# Mutating a minibinder against UPF0311 protein Plav_1791

The target was the bacterial UPF0311 protein Plav_1791.

Target sequence: MKLVPLMKIHVLVASPFDIGDTTHGKRLVANITGGAFEGNRLTGTVCSSGADWIVIDSENLGHIDVRIVLQTNDGAHIYVHYTGFLEYNDKFVTAALSGGETKIGDSYFLSQLRFETGAEKYKWLNRVLGVGEGRVYPGGIEYQVYEQAHD

Starting binder: GLLTVDEAVEALSSLAELSPEDRATLERIMKAVEKEDRKPTVKEIGEIATAFKRSPNVSKDQAFQLRSALSSAENFEGMMKVMNKFERLLAAQ

Co-folded model of the target and the binder:
């Protein structure tokens, strides 16, 4: 198995709504306000639709659950659903609060991604199993996304 | 205060050393967005980002960040806030 670079994504995130402590953990909802993506086979913007439906568990691990729509430069729409883990360590929190940035690996920040589209040019995405690693950048989150492939 | 379209095009073109063609692309799009008081389209955002990506004074990351920021603009004023912030970024380096 190998990981093939798929795209870099910037996801612009609004200040979260703090739902508070629930029976599922601490709930935050962070609306998506935009962004961009760029890869060898696709480039475009993130639509201002969707959110991250975050739960922070009793061990202070974030469970991210994100649904977004991508719009390619040629007008196709791609639905993305990704889930993952985010460690709210000091580096992450400091950067997020200060409008700063982190490097990949400064916190445990990994996700798995699925894609859906009816657009003929991009239908190959329906069979892609994605993985990603994230970092804070000024204004949002950056993901490096890879597709899983056979050697 | 925000720069006008003509002021922003002049400042950005000078700071980024845009070619005459890329300057013309930037001016055309910003004036169209101004006239119609609308958000820039995904294609227009791509053309602006590509123009700056060709610049010797704009990094690949800066052009990508500009594309990302423009995607959140809701109208002409929103676009101008983004472009003014980008001008300040380039002026500071």
């Amino acid at each position: 198995m190998k990981l093939v670079p798929l795209m870099k994504i910037h996801v612009l995130v609004a200040s979260p709504f703090d739902i508070g402590d629930t029976t599922h953990g601490k709930r935050l909802v962070a609306n998506i306000t935009g962004g961009a993506f760029e890869g060898n086979r696709l480039t475009g913007t993130v639509c201002s639709s969707g959110a991250d439906w975050i739960v922070i568990d009793s061990e202070n691990l974030g469970h991210i659950d994100v649904r977004i729509v991508l719009q390619t430069n040629d007008g196709a729409h791609i639905y993305v659903h990704y889930t993952g883990f985010l460690e709210y360590n000091d580096k992450f929190v400091t950067a997020a609060l200060s409008g700063g940035e982190t490097k990949i690996g400064d916190s445990y920040f990994l996700s798995q991604l699925r894609f859906e589209t009816g657009a003929e040019k991009y239908k190959w995405l329906n069979r892609v199993l994605g993985v990603g690693e994230g970092r804070v950048y000024p204004g949002g989150i950056e993901y490096q996304v890879y597709e899983q492939a056979h050697d | 205060g925000l720069l006008t379209v003509d002021e922003a095009v002049e400042a950005l073109s000078s700071l980024a050393e845009l070619s005459p063609e890329d300057r013309a692309t930037l001016e055309r799009i910003m004036k169209a967005v101004e006239k119609e008081d609308r958000k820039p389209t995904v294609k227009e955002i791509g053309e602006i980002a590509t123009a700056f990506k060709r610049s010797p004074n704009v990094s690949k990351d800066q052009a990508f960040q500009l594309r990302s920021a423009l995607s959140s603009a809701e109208n002409f004023e929103g676009m101008m806030k983004v472009m003014n912030k980008f001008e300040r970024l380039l002026a500071a380096q």

All structures and binding outcomes below were predicted by computation, and none was measured.

## Round 1: S68H/A69E

Predicted binding by the S68H/A69E variant trailed that of the starting design, which remained the incumbent. On binder helix 4, S68 had rested against target G35 and hydrogen-bonded to target Y137, while A69 had only grazed target L12. The variant could not be placed reliably. Histidine may have been too bulky for the serine's space, though the added charge could also have mattered.

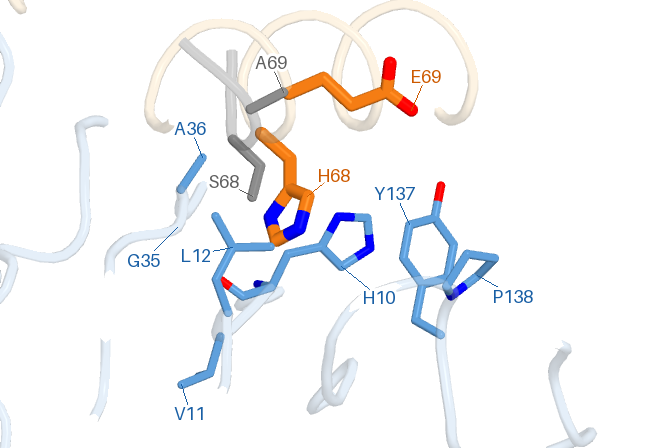
S68H/A69E near target H10, L12, G35 and Y137, with old side chains in gray, new ones in orange and target residues in blue. Each close-up shows one of several predicted models, with close polar atoms joined by dashes; the discussion ignores those that don't recur across predictions.

## Round 2: F64M/S68V

The computed effect of F64M/S68V on binding was negative. Binder F64, also on helix 4, had lain across target strand residues K8, H10, A36, F37 and E38. No dependable pose emerged, perhaps because flexible methionine replaced a flat ring poorly, or because valine lacked the serine's hydroxyl.

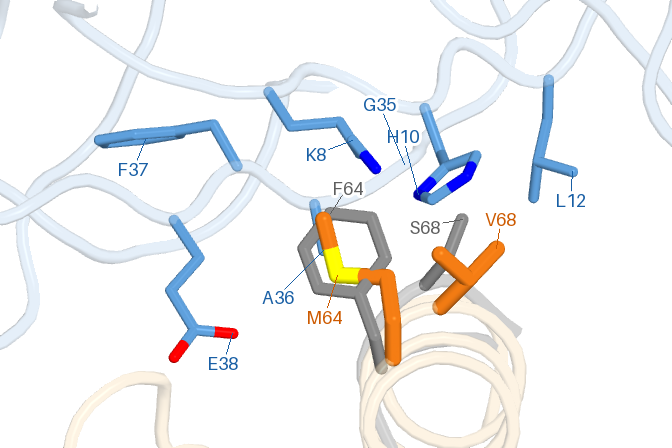
F64M/S68V beside target K8, H10, G35, A36, F37 and E38.

## Round 3: Q65D/S72I

Carrying Q65D/S72I, the design was predicted to be a far stronger binder, and it became the incumbent. Both helix 4 positions had made only marginal contact. Now binder D65 lay against target Y137 and hydrogen-bonded to it, while binder I72 packed against target L12 and T33. Binder S68 also shifted from target G35 to H10, and binder S71 settled against G35. A carboxylate suits a tyrosine hydroxyl, and isoleucine suits leucine and threonine's methyl group, so either mutation could have contributed.

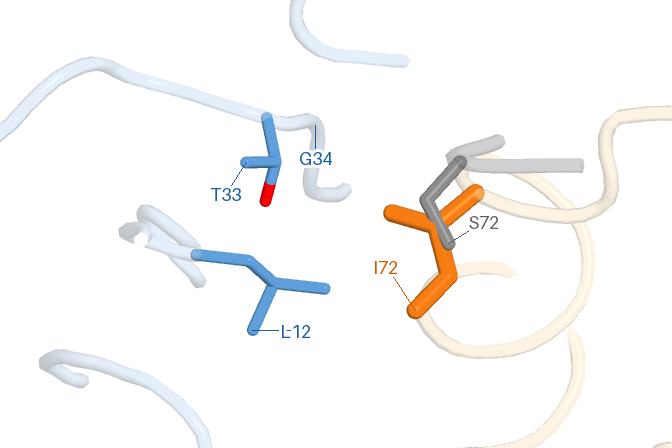
S72I with target L12, T33 and G34.

## Round 4: D61F/F64V

Given D61F/F64V, the model expected greatly diminished binding. Binder D61, on helix 4, had formed a salt bridge with target K8, at the edge of the patch covered by binder F64. The variant found no convincing placement. Losing the charge, shrinking the ring to a valine, or both could have been responsible.

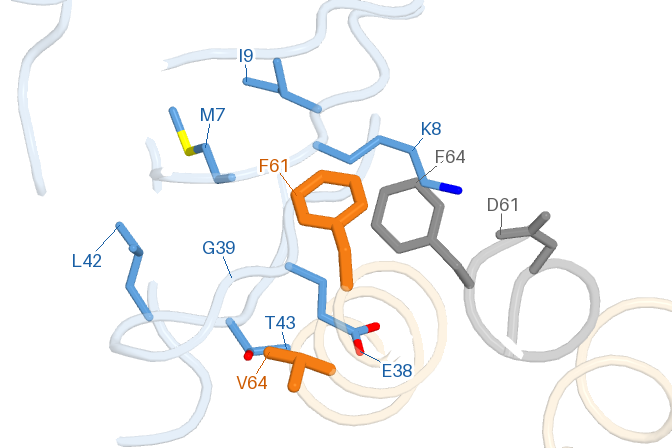
D61F/F64V laid onto the earlier design's pose, near target K8, I9 and E38.

## Round 5: N57L/N84S

Modelled binding by the N57L/N84S variant surpassed that of the incumbent, and both mutations were kept. Binder position 57 sat in a loop and position 84 on helix 5. Neither touched the target consistently before or after, so the contacts did not explain the gain.

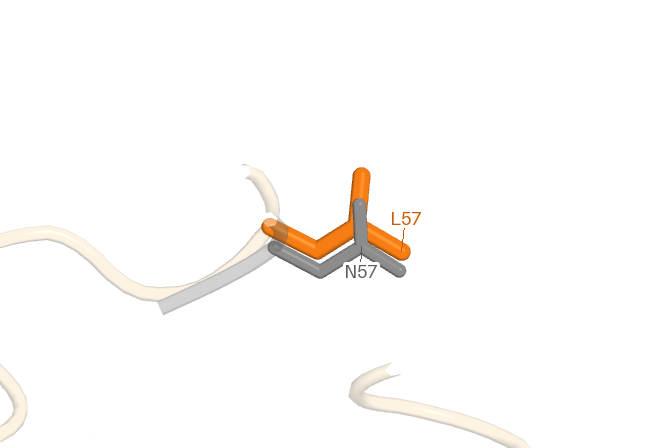
N57L, with no target residue close enough to be drawn.

## Round 6: G46D/D65Y

The predicted effect of G46D/D65Y was strongly negative. On binder helix 3, D46 hydrogen-bonded to target loop residue N73, which the glycine had only brushed. Binder D65 had been in only light contact with target H10 and Y137 in this incumbent, whereas Y65 leaned on Y137 and hydrogen-bonded to target R135. However, binder I72 lost its packing against target T33. The new contacts may have come at the expense of the fit elsewhere.

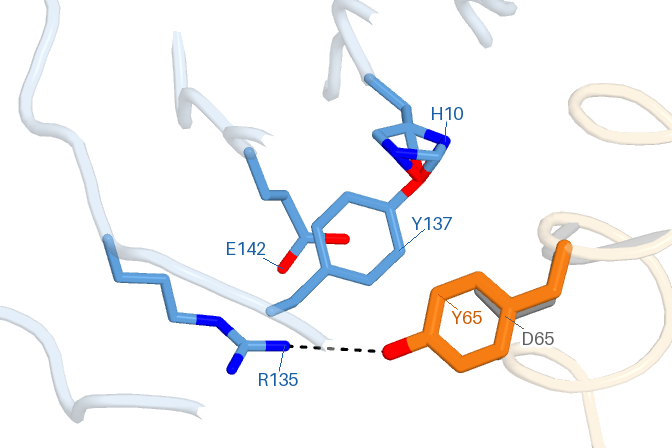
D65Y among target H10, R135, Y137 and E142.

## Round 7: G46K/D65S

With G46K/D65S, the design was expected to bind about as well as the incumbent, which stayed in place. Binder K46 reached target T43 and N73, and binder S65 remained as peripheral as the aspartate. Among other shifts, the salt bridge to target E38 passed from binder K53 to R67, while binder I45 and F64 lost target T45 and I9, respectively. Gains and losses plausibly cancelled.

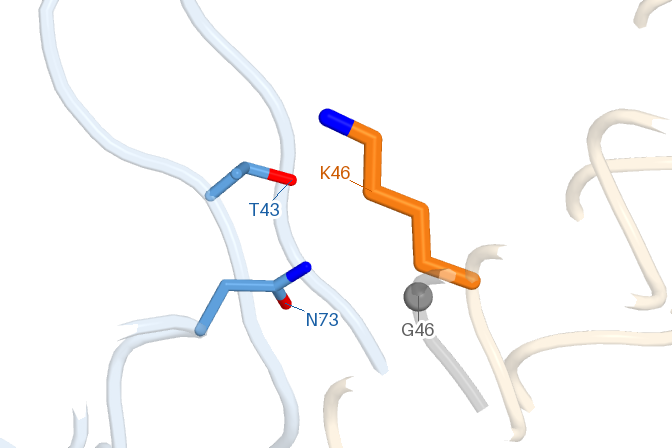
G46K beside target T43 and N73.

## Round 8: K43Q/S71T

For K43Q/S71T, the model expected diminished binding. On binder helix 3, Q43 gave up the lysine's faint contact with target N73. On helix 4, T71 kept the serine's hydrogen bond to the target G35 backbone and its contact with target T45, but no longer packed against G35. Binder V42 and I45 lost target G44 and T45, respectively. The extra methyl may have disturbed a close fit, although K43Q was not ruled out.

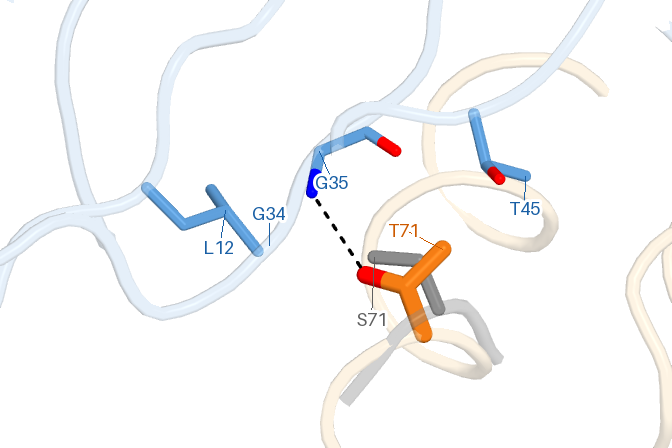
S71T with target L12, G34, G35 and T45.

## Round 9: G46N/S68N/S71N

Computed binding by the G46N/S68N/S71N variant fell far behind that of the incumbent. Binder S68 had hydrogen-bonded to target H10, binder S71 had done so to the target G35 backbone, and binder G46 had skimmed target N73. No reliable complex was predicted. Asparagine can also form hydrogen bonds, but may have needed more room than these sites offered.

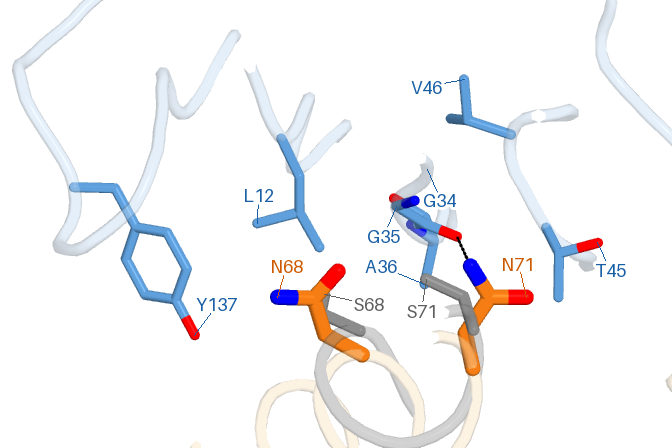
S68N/S71N near target L12, G35, A36 and T45.

## Round 10: F64R/S68N

The modelled effect of F64R/S68N was sharply negative. The variant replaced both the binder's broadly packed ring and the serine bonded to target H10, and its placement was uncertain. Arginine would have brought positive charge near target K8, a possible penalty on top of any crowding at binder position 68.

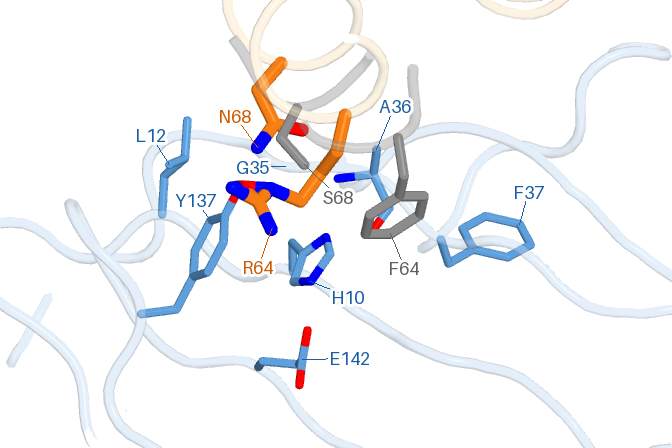
F64R/S68N near target H10, G35, A36 and F37.

## Round 11: E10A/S14A/A49V

Carrying E10A/S14A/A49V, the design was predicted to be a stronger binder and took over as incumbent. Binder positions 10 and 14 on helix 1, and 49 on helix 3, had no lasting contact with the target in either design. Elsewhere, binder R67 gained a salt bridge to target E38. Alanine favors helices, so an indirect structural effect was conceivable, but no single mutation could be credited.

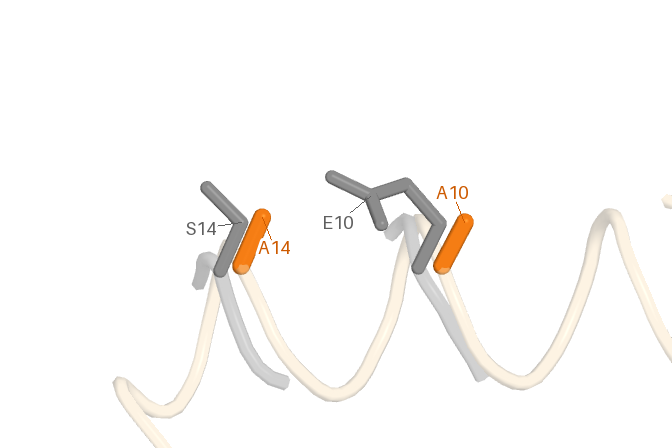
E10A/S14A, with no target residue near enough to be shown.

## Round 12: A11V/S68V

Given A11V/S68V, the model expected much weaker binding. Binder position 11, on helix 1, stayed out of the interface. Binder V68 packed against target H10, L12 and A36 but lacked the serine's hydrogen bond to H10. Binder F64 lost target I9, binder I72 lost target T33, and the binder's R67 salt bridge disappeared. A small hydroxyl group seemed more useful at 68 than extra nonpolar contact, though A11V might have affected the fold.

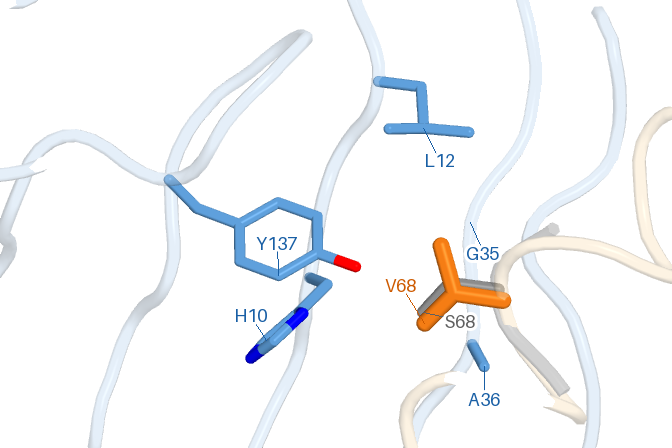
S68V among target H10, L12, G35, A36 and Y137.

## Round 13: K43I/D61E

Predicted binding by the K43I/D61E variant trailed the incumbent's by a wide margin. Binder I43 grazed target N73 as the lysine had. Binder E61 kept the aspartate's charge but lost its salt bridge to target K8, suggesting that side-chain length mattered. Binder R67 also traded its bridge with target E38 for a hydrogen bond to N73, and binder S68 stopped packing against target H10. The two mutations' effects could not be separated.

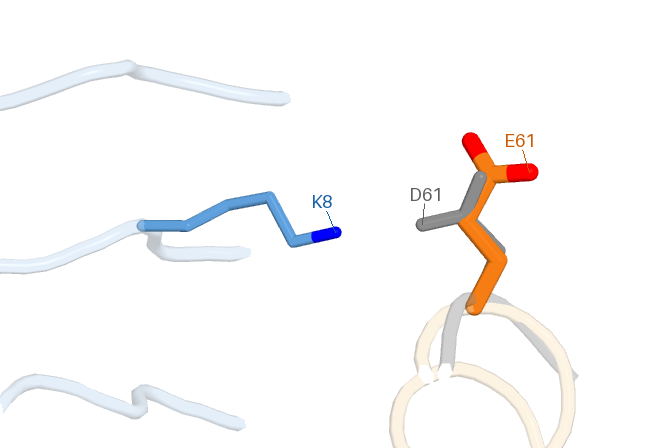
D61E beside target K8.

## Round 14: V42Y/F64D

The computed effect of V42Y/F64D was heavily negative. Binder V42, on helix 3, had nestled against target G44, T45 and Q71, while binder F64 had covered the strands around target I9 and F37. The variant had no trustworthy pose. Tyrosine may have been too large for the first site, and aspartate too small and charged for the second, next to target E38.

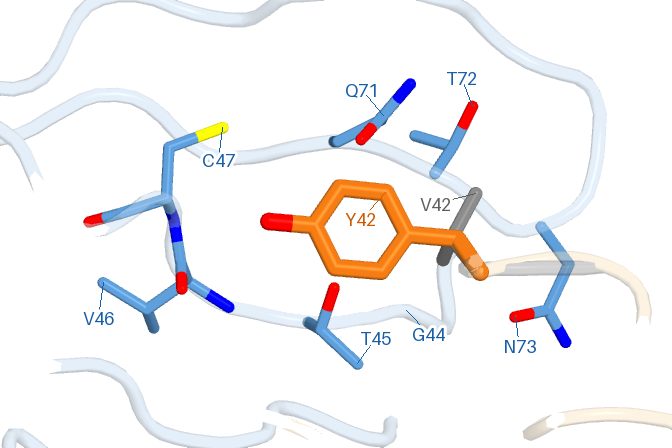
V42Y laid onto the earlier design's pose, near target G44, T45 and Q71.

## Round 15: F64W/D65F/S68H

With F64W/D65F/S68H, the design was expected to be a far weaker binder. In the incumbent, F64 had spanned the target strands, while D65 and S68 had hydrogen-bonded to target Y137 and H10, respectively. The model could not settle on a bound arrangement. Three larger rings probably overfilled this face of helix 4, even though position 64 stayed aromatic.

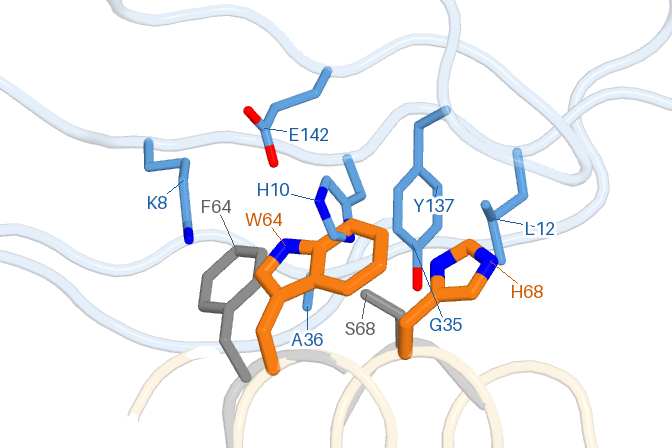
F64W/S68H laid onto the earlier design's pose, near target K8, H10, A36 and Y137.

## Round 16: V42T/R67P

For V42T/R67P, the model expected severely diminished binding. Binder V42 had sat against target G44, T45 and Q71, and binder R67 had lain on target A36 while pairing with E38. No clear pose was found. Proline removed that charge and probably distorted helix 4, while threonine made a packing side chain more polar.

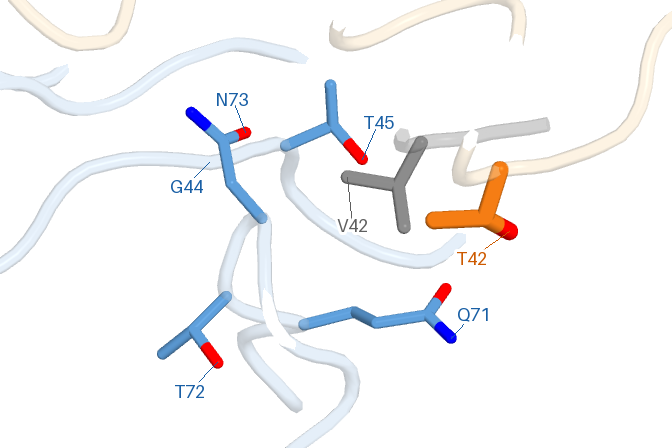
V42T laid onto the earlier design's pose, beside target G44, T45 and Q71.

## The final design and what the target wants

The best design came from round 11 and carried E10A/S14A/A49V/N57L/Q65D/S72I/N84S. It was predicted to bind far better than the start, with a confidently modelled interface.

Final binder: GLLTVDEAVAALSALAELSPEDRATLERIMKAVEKEDRKPTVKEIGEIVTAFKRSPLVSKDQAFDLRSALSIAENFEGMMKVMSKFERLLAAQ

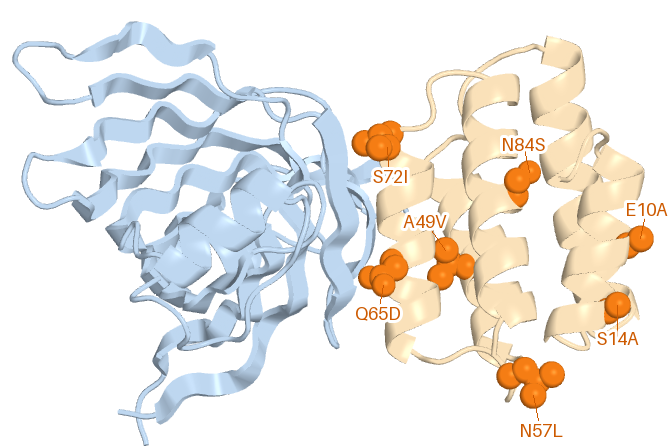
The final complex, with the target in pale blue, the binder in pale orange and side chains that differ from the start as orange spheres.

The predictions favored binder helix 4 lying closely across the target's strands. Its packing came from phenylalanine at 64, over target K8 to H10 and A36 to E38, and isoleucine at 72, against target L12 and T33. Small serines at 68 and 71 hydrogen-bonded to target H10 and the G35 backbone. Aspartate at 61 paired with target K8, and aspartate at 65 met target Y137, although serine was tolerated at 65 alongside G46K. Helix 3 added nonpolar V42 and I45 around target T45, and the binder's basic K53 and R67 paired with target E38.

The predictions disfavored variants that replaced binder F64, V42 or D61, enlarged either serine, put an aromatic ring at 65 or introduced proline at 67. These preferences were inferred from combined mutations. Added contacts did not reliably improve predicted binding, while some changes outside the interface did.